User: The target is small ribosomal subunit protein bS6m: MPRYELALILKAMQRPETAATLKRTIEALMDRGAIVRDLENLGERALPYRISAHSQQHNRGGYFLVDFYAPTAAVESMVEHLSRDIDVIRGNIVKHPLTQELKECEGIVPVPLAEKLYSTKKRKK
The starting nanobody, numbered sequentially, is: QVQLQESGGGLVQPGGSLRLSCAASGTTISDILMGWYRQAPGKERELVASIGGRGRTNYAESVEGRFTISRDNVKNTLYLQMNSLKPEDTAMYYCRDFYSNSWGQGTQVTVSS

Predicted complex (target, then binder):
Amino acid sequence: MPRYELALILKAMQRPETAATLKRTIEALMDRGAIVRDLENLGERALPYRISAHSQQHNRGGYFLVDFYAPTAAVESMVEHLSRDIDVIRGNIVKHPLTQELKECEGIVPVPLAEKLYSTKKRKK
Amino acid sequence: QVQLQESGGGLVQPGGSLRLSCAASGTTISDILMGWYRQAPGKERELVASIGGRGRTNYAESVEGRFTISRDNVKNTLYLQMNSLKPEDTAMYYCRDFYSNSWGQGTQVTVSS
């Protein structure tokens, strides 16, 4: 299966609502045959410009990055799903330049979704 | 408004090196997925390198081992170090912010003897 990254901007919401939206998004990926490798919470930040989504204007959003494997056919369906989610401001799916085939192995370690949602990673430098 | 400005392209001989820069304004690039694309005449634009929030990098097979993507958080600038350049690397090179879906204007790289 090809490897993708989802660059995801969610509505600025309280933690429970943000967690629910992320869970819904991850489940939608897995329902389409995806294997999610990683979820990064990049934090809430001001948008570089005001974005209109679902008849609302947004000045801030939660930035996330999802790393996953999926069948090629699932990508279009997933983009459509994201476009209909009222809590998703923007979702761009990009195919990795070097596609690594999913191997039958034990290299994938599940990361608790709740831990990812409530952790803010700070950059050092 | 997000602006991405590429620079550092030019004419170079095969085997030479160039470092491309992409200065960003209107957004902070330190934590987000960024990438370099290239487009040769008559061909589709292709992703050659990307860098993610943890600094994880990915490269197209054609440039692996020769190109290095990096960023400087203080200067808010994305870089592409290109070594061992080949004539097939000749293209217009663009940087992209995958969250705002913004592109730069491009910088030309020409590799010829």
């Amino acid at each position: 299966m090809p490897r993708y990254e989802l660059a995801l901007i969610l509505k600025a919401m309280q933690r429970p609502e943000t967690a629910a939206t992320l869970k819904r998004t991850i489940e939608a990926l897995m329902d389409r045959g995806a294997i999610v490798r990683d979820l990064e919470n990049l934090g809430e930040r001001a948008l570089p410009y005001r974005i209109s989504a679902h008849s609302q204007q947004h000045n801030r959003g939660g930035y996330f990055l999802v790393d996953f494997y999926a069948p090629t056919a699932a990508v279009e369906s997933m983009v459509e799903h994201l476009s209909r989610d009222i809590d998703v401001i923007r979702g761009n799916i990009v195919k990795h330049p070097l596609t690594q085939e999913l191997k039958e192995c034990e290299g994938i370690v599940p990361v608790p979704l709740a831990e990812k949602l409530y952790s803010t990673k700070k950059r050092k430098k | 408004q997000v602006q991405l400005q590429e620079s550092g392209g030019g004419l170079v001989q095969p085997g030479g090196s160039l470092r491309l820069s992409c200065a960003a304004s209107g957004t902070t690039i330190s934590d987000i997925l960024m990438g370099w694309y290239r487009q040769a005449p008559g061909k589709e634009r292709e992703l050659v390198a990307s860098i993610g929030g943890r600094g994880r990098t990915n490269y197209a097979e054609s440039v692996e081992g020769r190109f290095t993507i990096s960023r400087d958080n203080v200067k808010n600038t994305l870089y592409l170090q290109m070594n061992s350049l080949k004539p097939e690397d000749t293209a217009m090179y663009y940087c992209r912010d995958f969250y705002s879906n913004s592109w730069g204007q491009g910088t030309q790289v020409t590799v010829s003897s």

Model: All structures and binding outcomes here are computed predictions, not measurements.

User: Binder L33 rests on target E5, L65 and V94, binder R54 pairs with target D38 and E40, and binder Y99 contacts target A7, L8, I9, Y63, F64 and R90. What happens with L33V/R54G/Y99R?

Model: Binding probably deteriorates sharply, and no reliable complex emerges. Lost salt bridges, reduced packing and a charge in a nonpolar patch could all contribute.

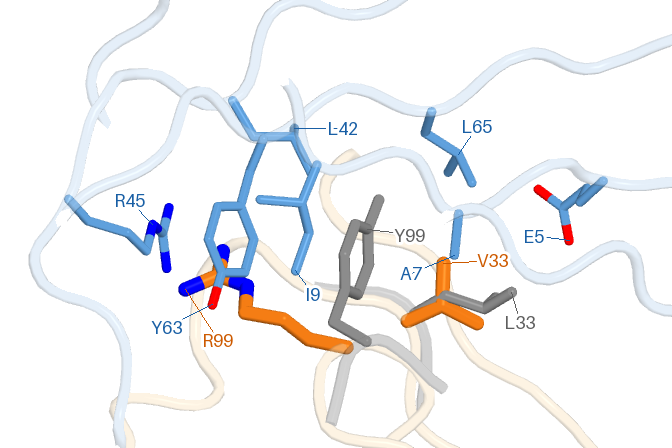
Y99R and L33V (old side chains gray, new orange) are overlaid on the earlier pose beside target E5, I9, Y63 and L65 (blue). Each close-up shows one of several predicted models, with close polar atoms joined by dashes; the discussion ignores those that don't recur across predictions.

User: Does L33V alone, changing that CDR1 contact with target E5, L65 and V94, make the binder less effective?

Model: Yes, far less, with no dependable pose predicted. Valine is shorter and branches nearer the backbone, so it may fit this surface poorly.

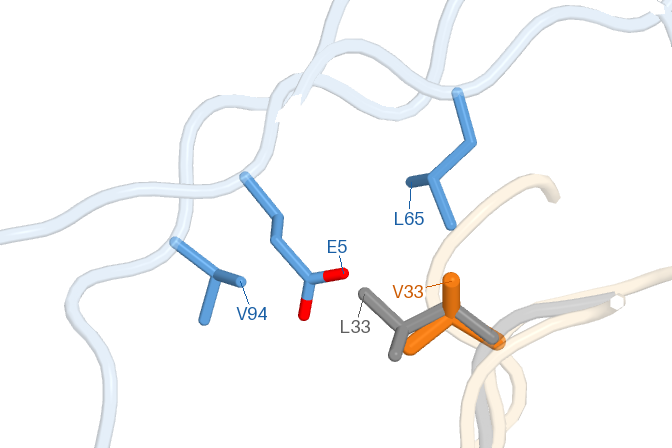
L33V is overlaid on the earlier pose near target E5, L65 and V94.

User: Would L33Q/Y59E/S100K help or hurt? Besides the leucine, it replaces Y59, which grazes target P97, and S100, whose backbone hydrogen-bonds to target Y49 and R90.

Model: It is predicted to hurt badly, leaving the binder's placement uncertain. Polar glutamine may substitute poorly for leucine, though the other replacements could share the blame.

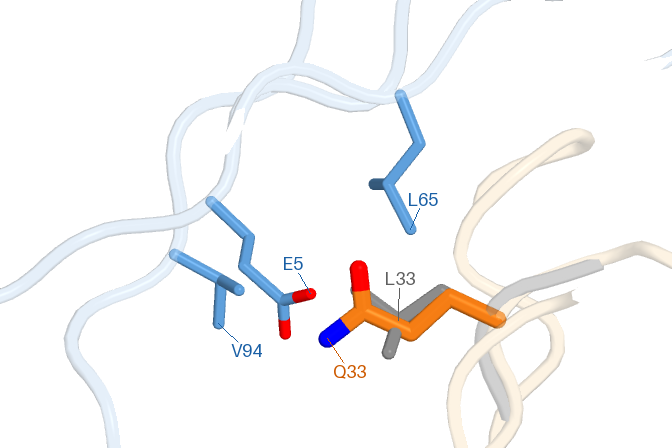
L33Q appears on the earlier pose with target E5, L65 and V94.

User: Is L33Y, offering target E5, L65 and V94 a ring instead of leucine, a weaker or stronger partner?

Model: Much weaker, the predictions suggest. No convincing pose results, perhaps because the ring is hard to accommodate.

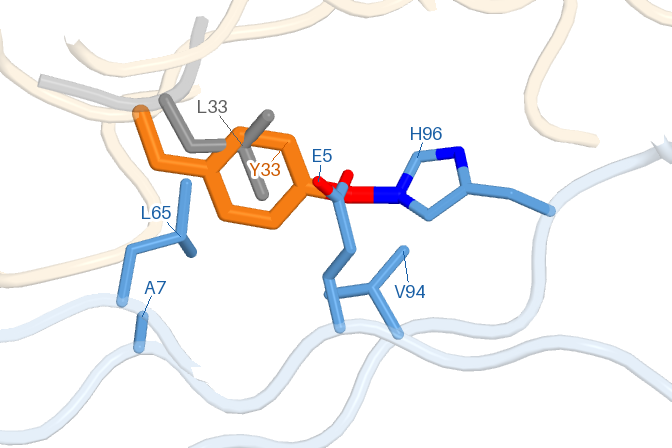
L33Y is shown with target E5, L65, V94 and H96.

User: In CDR2, N58 lies against target H96 and hydrogen-bonds to it. Is N58E tighter or looser than the working design, still the starting sequence?

Model: Looser, as modelled. Binder E58 still touches H96 and forms a salt bridge with target R3, but binder R56 loses its bridge to target E40 and approaches positively charged target R37. Those costs may outweigh the new pairing.

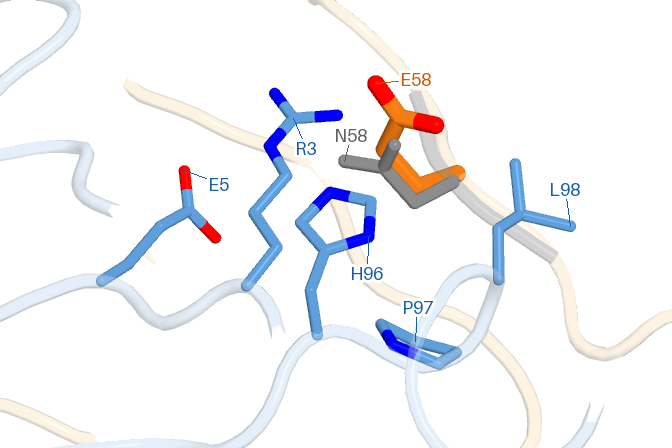
N58E is shown with target R3, E5 and H96.

User: Is T28D/F98H/Y99F worth it? Binder T28 skims target R45. In CDR3, F98 touches target V94 and makes a backbone hydrogen bond with target N92, while Y99 bonds to the backbone of target F64.

Model: Probably, yes. A gain is predicted, and this becomes the working design. Binder D28 and H98 keep their predecessors' contacts. F99 gives up the bonds to target F64 and R90 but adds packing on target L42 and L65, and binder A60 meets target P97. Phenylalanine may suit this nonpolar patch better, though no replacement can be credited separately.

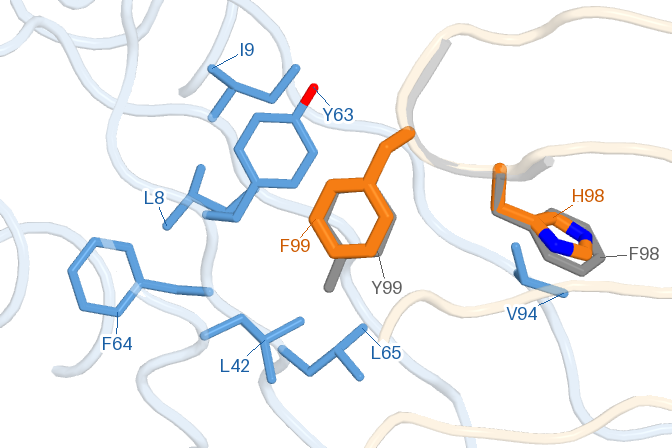
Y99F and F98H are shown with target I9, L42, Y63, L65 and V94.

User: Binder N58 now hydrogen-bonds to both target R3 and H96. What happens with N58F?

Model: Binding probably falls steeply, and the model finds no trustworthy pose. Phenylalanine cannot make those side-chain bonds and apparently offers too little in return.

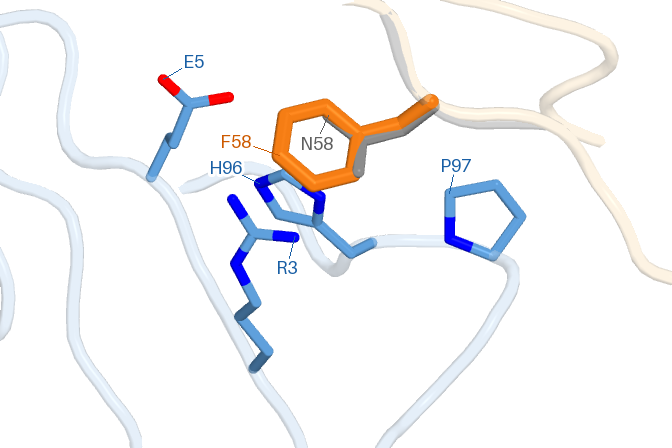
N58F is overlaid on the earlier pose near target R3, H96 and P97.

User: Binder L33 now rests on target E5 and L65. Does L33Y make this working design less effective?

Model: Yes, weaker binding is expected. The tyrosine hydrogen-bonds to target E5 and packs against E5, L65 and V94. However, binder D31, N58 and A60 lose contacts with target R45, R3 and P97, respectively, suggesting that its bulk disturbs the wider fit.

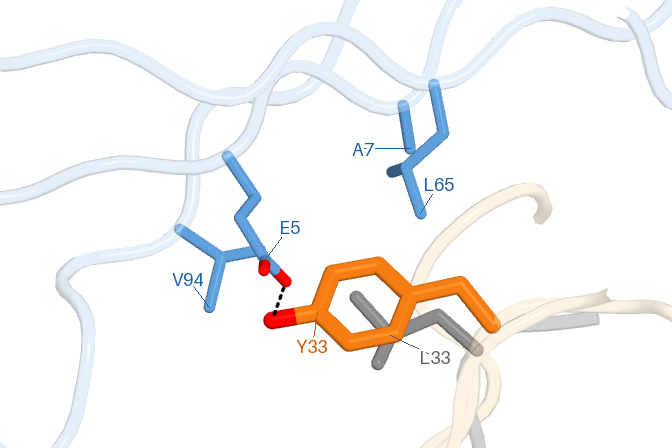
L33Y is shown with target E5, A7, L65 and V94.

User: Binder G26 brushes target P48, D31 forms a salt bridge with target R45, and N101 just reaches target R90 and N92. Would G26M/D31T/N101E help or hurt?

Model: Hurt greatly, by prediction. Binder M26 finds no lasting contact, and T31 only hydrogen-bonds to R45. Binder E101 gains a salt bridge with R90, but neighboring S100 trades its backbone bonds to target Y49 and R90 for one to N92. The new bridge seemingly cannot repay the losses.

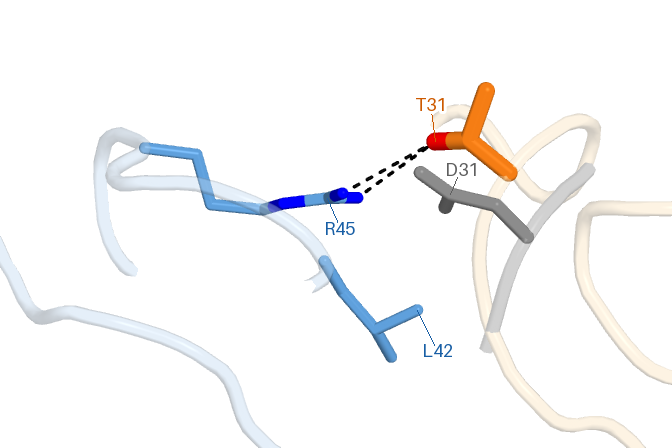
D31T is shown with target L42 and R45.

User: Is L33I/R54K/N58D a weaker or stronger partner? The leucine touches target E5 and L65, the arginine target D38 and E40, and the asparagine target R3 and H96.

Model: Far weaker, it appears, with no reliable pose computed. Each replacement looks conservative, so exact shape or charge may matter at one or more of these sites.

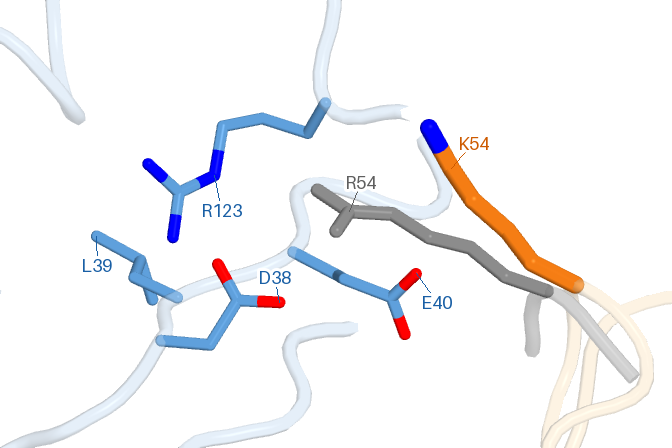
R54K is overlaid on the earlier pose near target D38 and E40.

User: Binder D28 grazes target R45, I32 leans on target Y63, and F99 fills the nonpolar patch. Is D28E/I32S/F99W tighter or looser than the working design?

Model: Much looser in the predictions, which leave the pose unresolved. Serine may sacrifice packing while tryptophan crowds the patch.

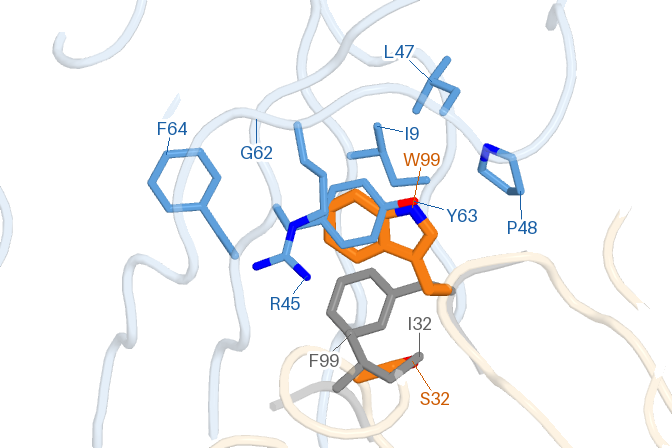
F99W and I32S appear on the earlier pose with target I9, R45, Y63 and F64.

User: Binder H98 touches target V94 and bonds through its backbone to target N92. Is H98Y worthwhile?

Model: Probably not; binding is predicted to drop sharply. Tyrosine keeps both contacts, while binder F99 loses touch with target L8. That small difference hardly explains so large a decline.

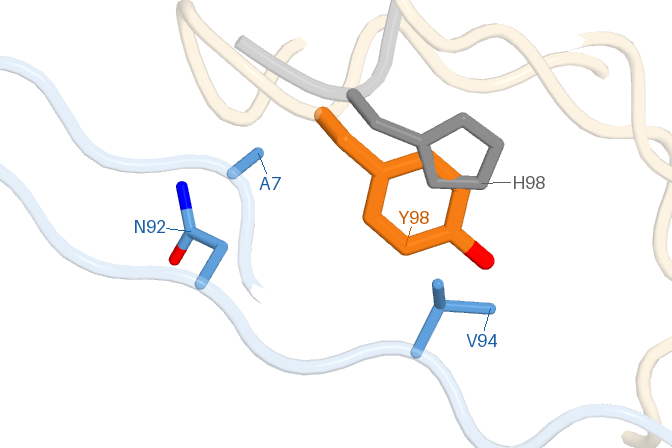
H98Y is shown with target A7, N92 and V94.

User: What happens with S100L in CDR3, where the serine's backbone bonds to target Y49 and R90?

Model: Binding is predicted to improve, and S100L joins the working design. The R90 bond stays, the Y49 bond goes, and both the leucine and binder T27 settle against target P48. Covering that nonpolar proline ring plausibly supplies the gain.

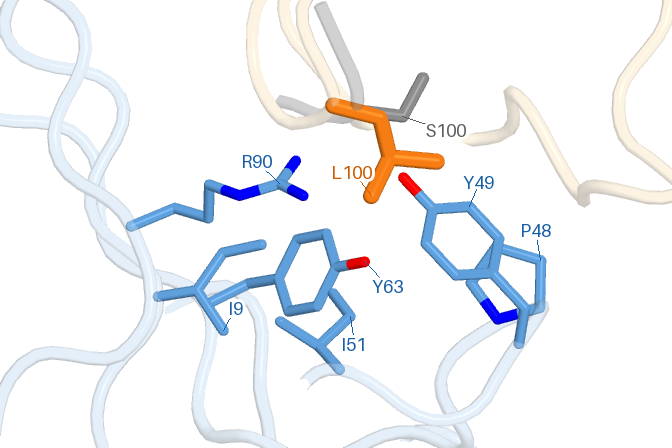
S100L is shown with target P48, Y49 and R90.

User: Binder F99 nestles among target A7, L8, I9, L42, Y63, F64 and L65. Does F99W alone make the binder less effective?

Model: Yes, a large loss is expected. Tryptophan hydrogen-bonds to the backbone of target L8 but loses the F64 contact, and binder L100 loses its bond to target R90. The larger ring may strain the fit of CDR3.

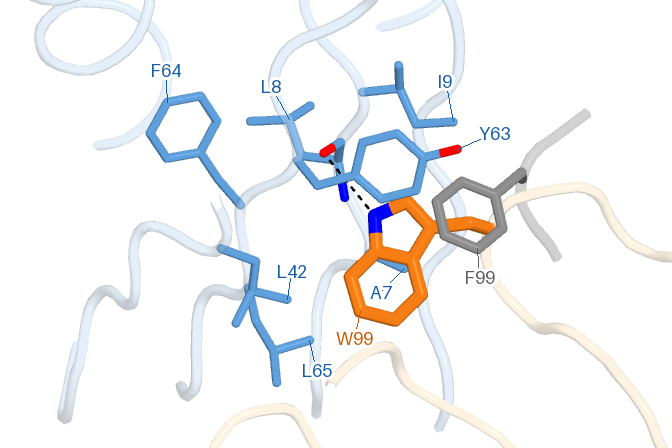
F99W is shown with target L8, I9, Y63 and F64.

User: Binder N58 now only rests against target H96. Would N58W help or hurt?

Model: Help, according to the predictions, so the working design takes it on. Tryptophan keeps that contact, binder S50 gains packing and a hydrogen bond with H96, and binder L33 regains target V94. Better seating of these neighbors may be the benefit. The contacts do not explain why phenylalanine fares so differently, though it replaces an asparagine that still makes hydrogen bonds.

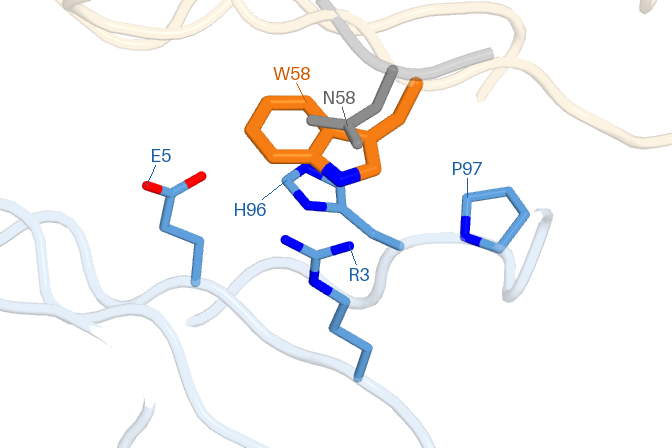
N58W is shown with target R3, H96 and P97.

User: Binder N101 lightly touches target N92. Is N101H a weaker or stronger partner?

Model: Much weaker, as modelled. Histidine packs against N92, but binder F99 loses its backbone bond to that residue, and binder S50 its packing on target H96. The ring may unsettle the adjoining backbone.

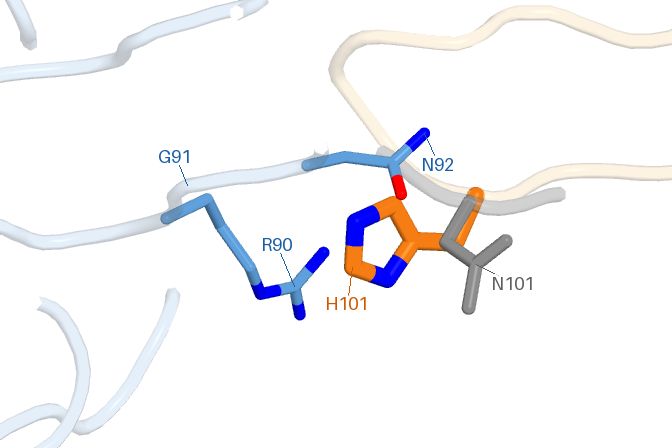
N101H is shown with target R90, G91 and N92.

User: Binder S30 has no stable contact, R54 pairs with target D38 and E40, and F99 occupies the nonpolar patch. Is S30D/R54K/F99Y tighter or looser than the working design?

Model: Far looser, by prediction, and the pose shifts. Binder D30 only grazes target R45, K54 loses both salt bridges, and Y99 bonds to the backbone of target F64 but leaves target L65. The lost bridges are a likely cause, though not an isolated one.

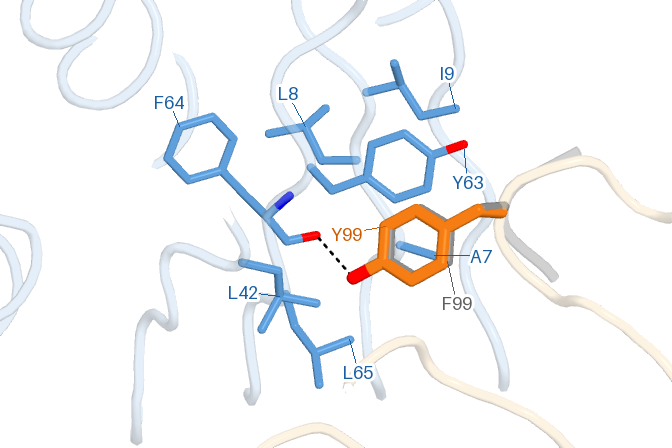
F99Y is shown with target L42, Y63, F64 and L65.

User: Which design comes out best overall?

Model: The one carrying T28D/N58W/F98H/Y99F/S100L, which has a confidently modelled interface and is predicted to bind far better than the start: QVQLQESGGGLVQPGGSLRLSCAASGTDISDILMGWYRQAPGKERELVASIGGRGRTWYAESVEGRFTISRDNVKNTLYLQMNSLKPEDTAMYYCRDHFLNSWGQGTQVTVSS

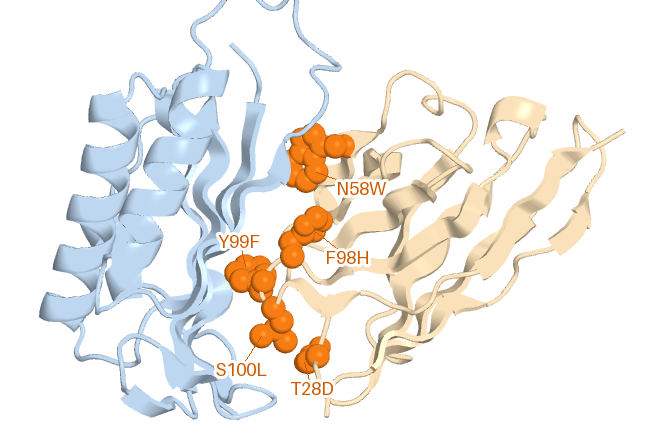
The final complex shows the target in pale blue and the binder in pale orange, with changed side chains as orange spheres.

User: What does this target want from a binder?

Model: The predictions favor closely fitted nonpolar side chains: phenylalanine at binder position 99 against the target strands bearing I9, L42 and L65, leucine at 33 against target L65 and V94, and leucine at 100 over target P48. Tryptophan at 58 suits target H96, at least with binder L100 present.

They also favor keeping the salt bridges from binder D31 to target R45 and from binder R54 to target D38 and E40, although these are only altered alongside other replacements. CDR3 does best with its backbone bonds to target R90 and N92 intact.

They disfavor valine or tyrosine at 33, glutamate or phenylalanine at 58, tyrosine at 98, tryptophan at 99 and histidine at 101. A new hydrogen bond or salt bridge often fails to raise predicted affinity when established contacts are lost with it.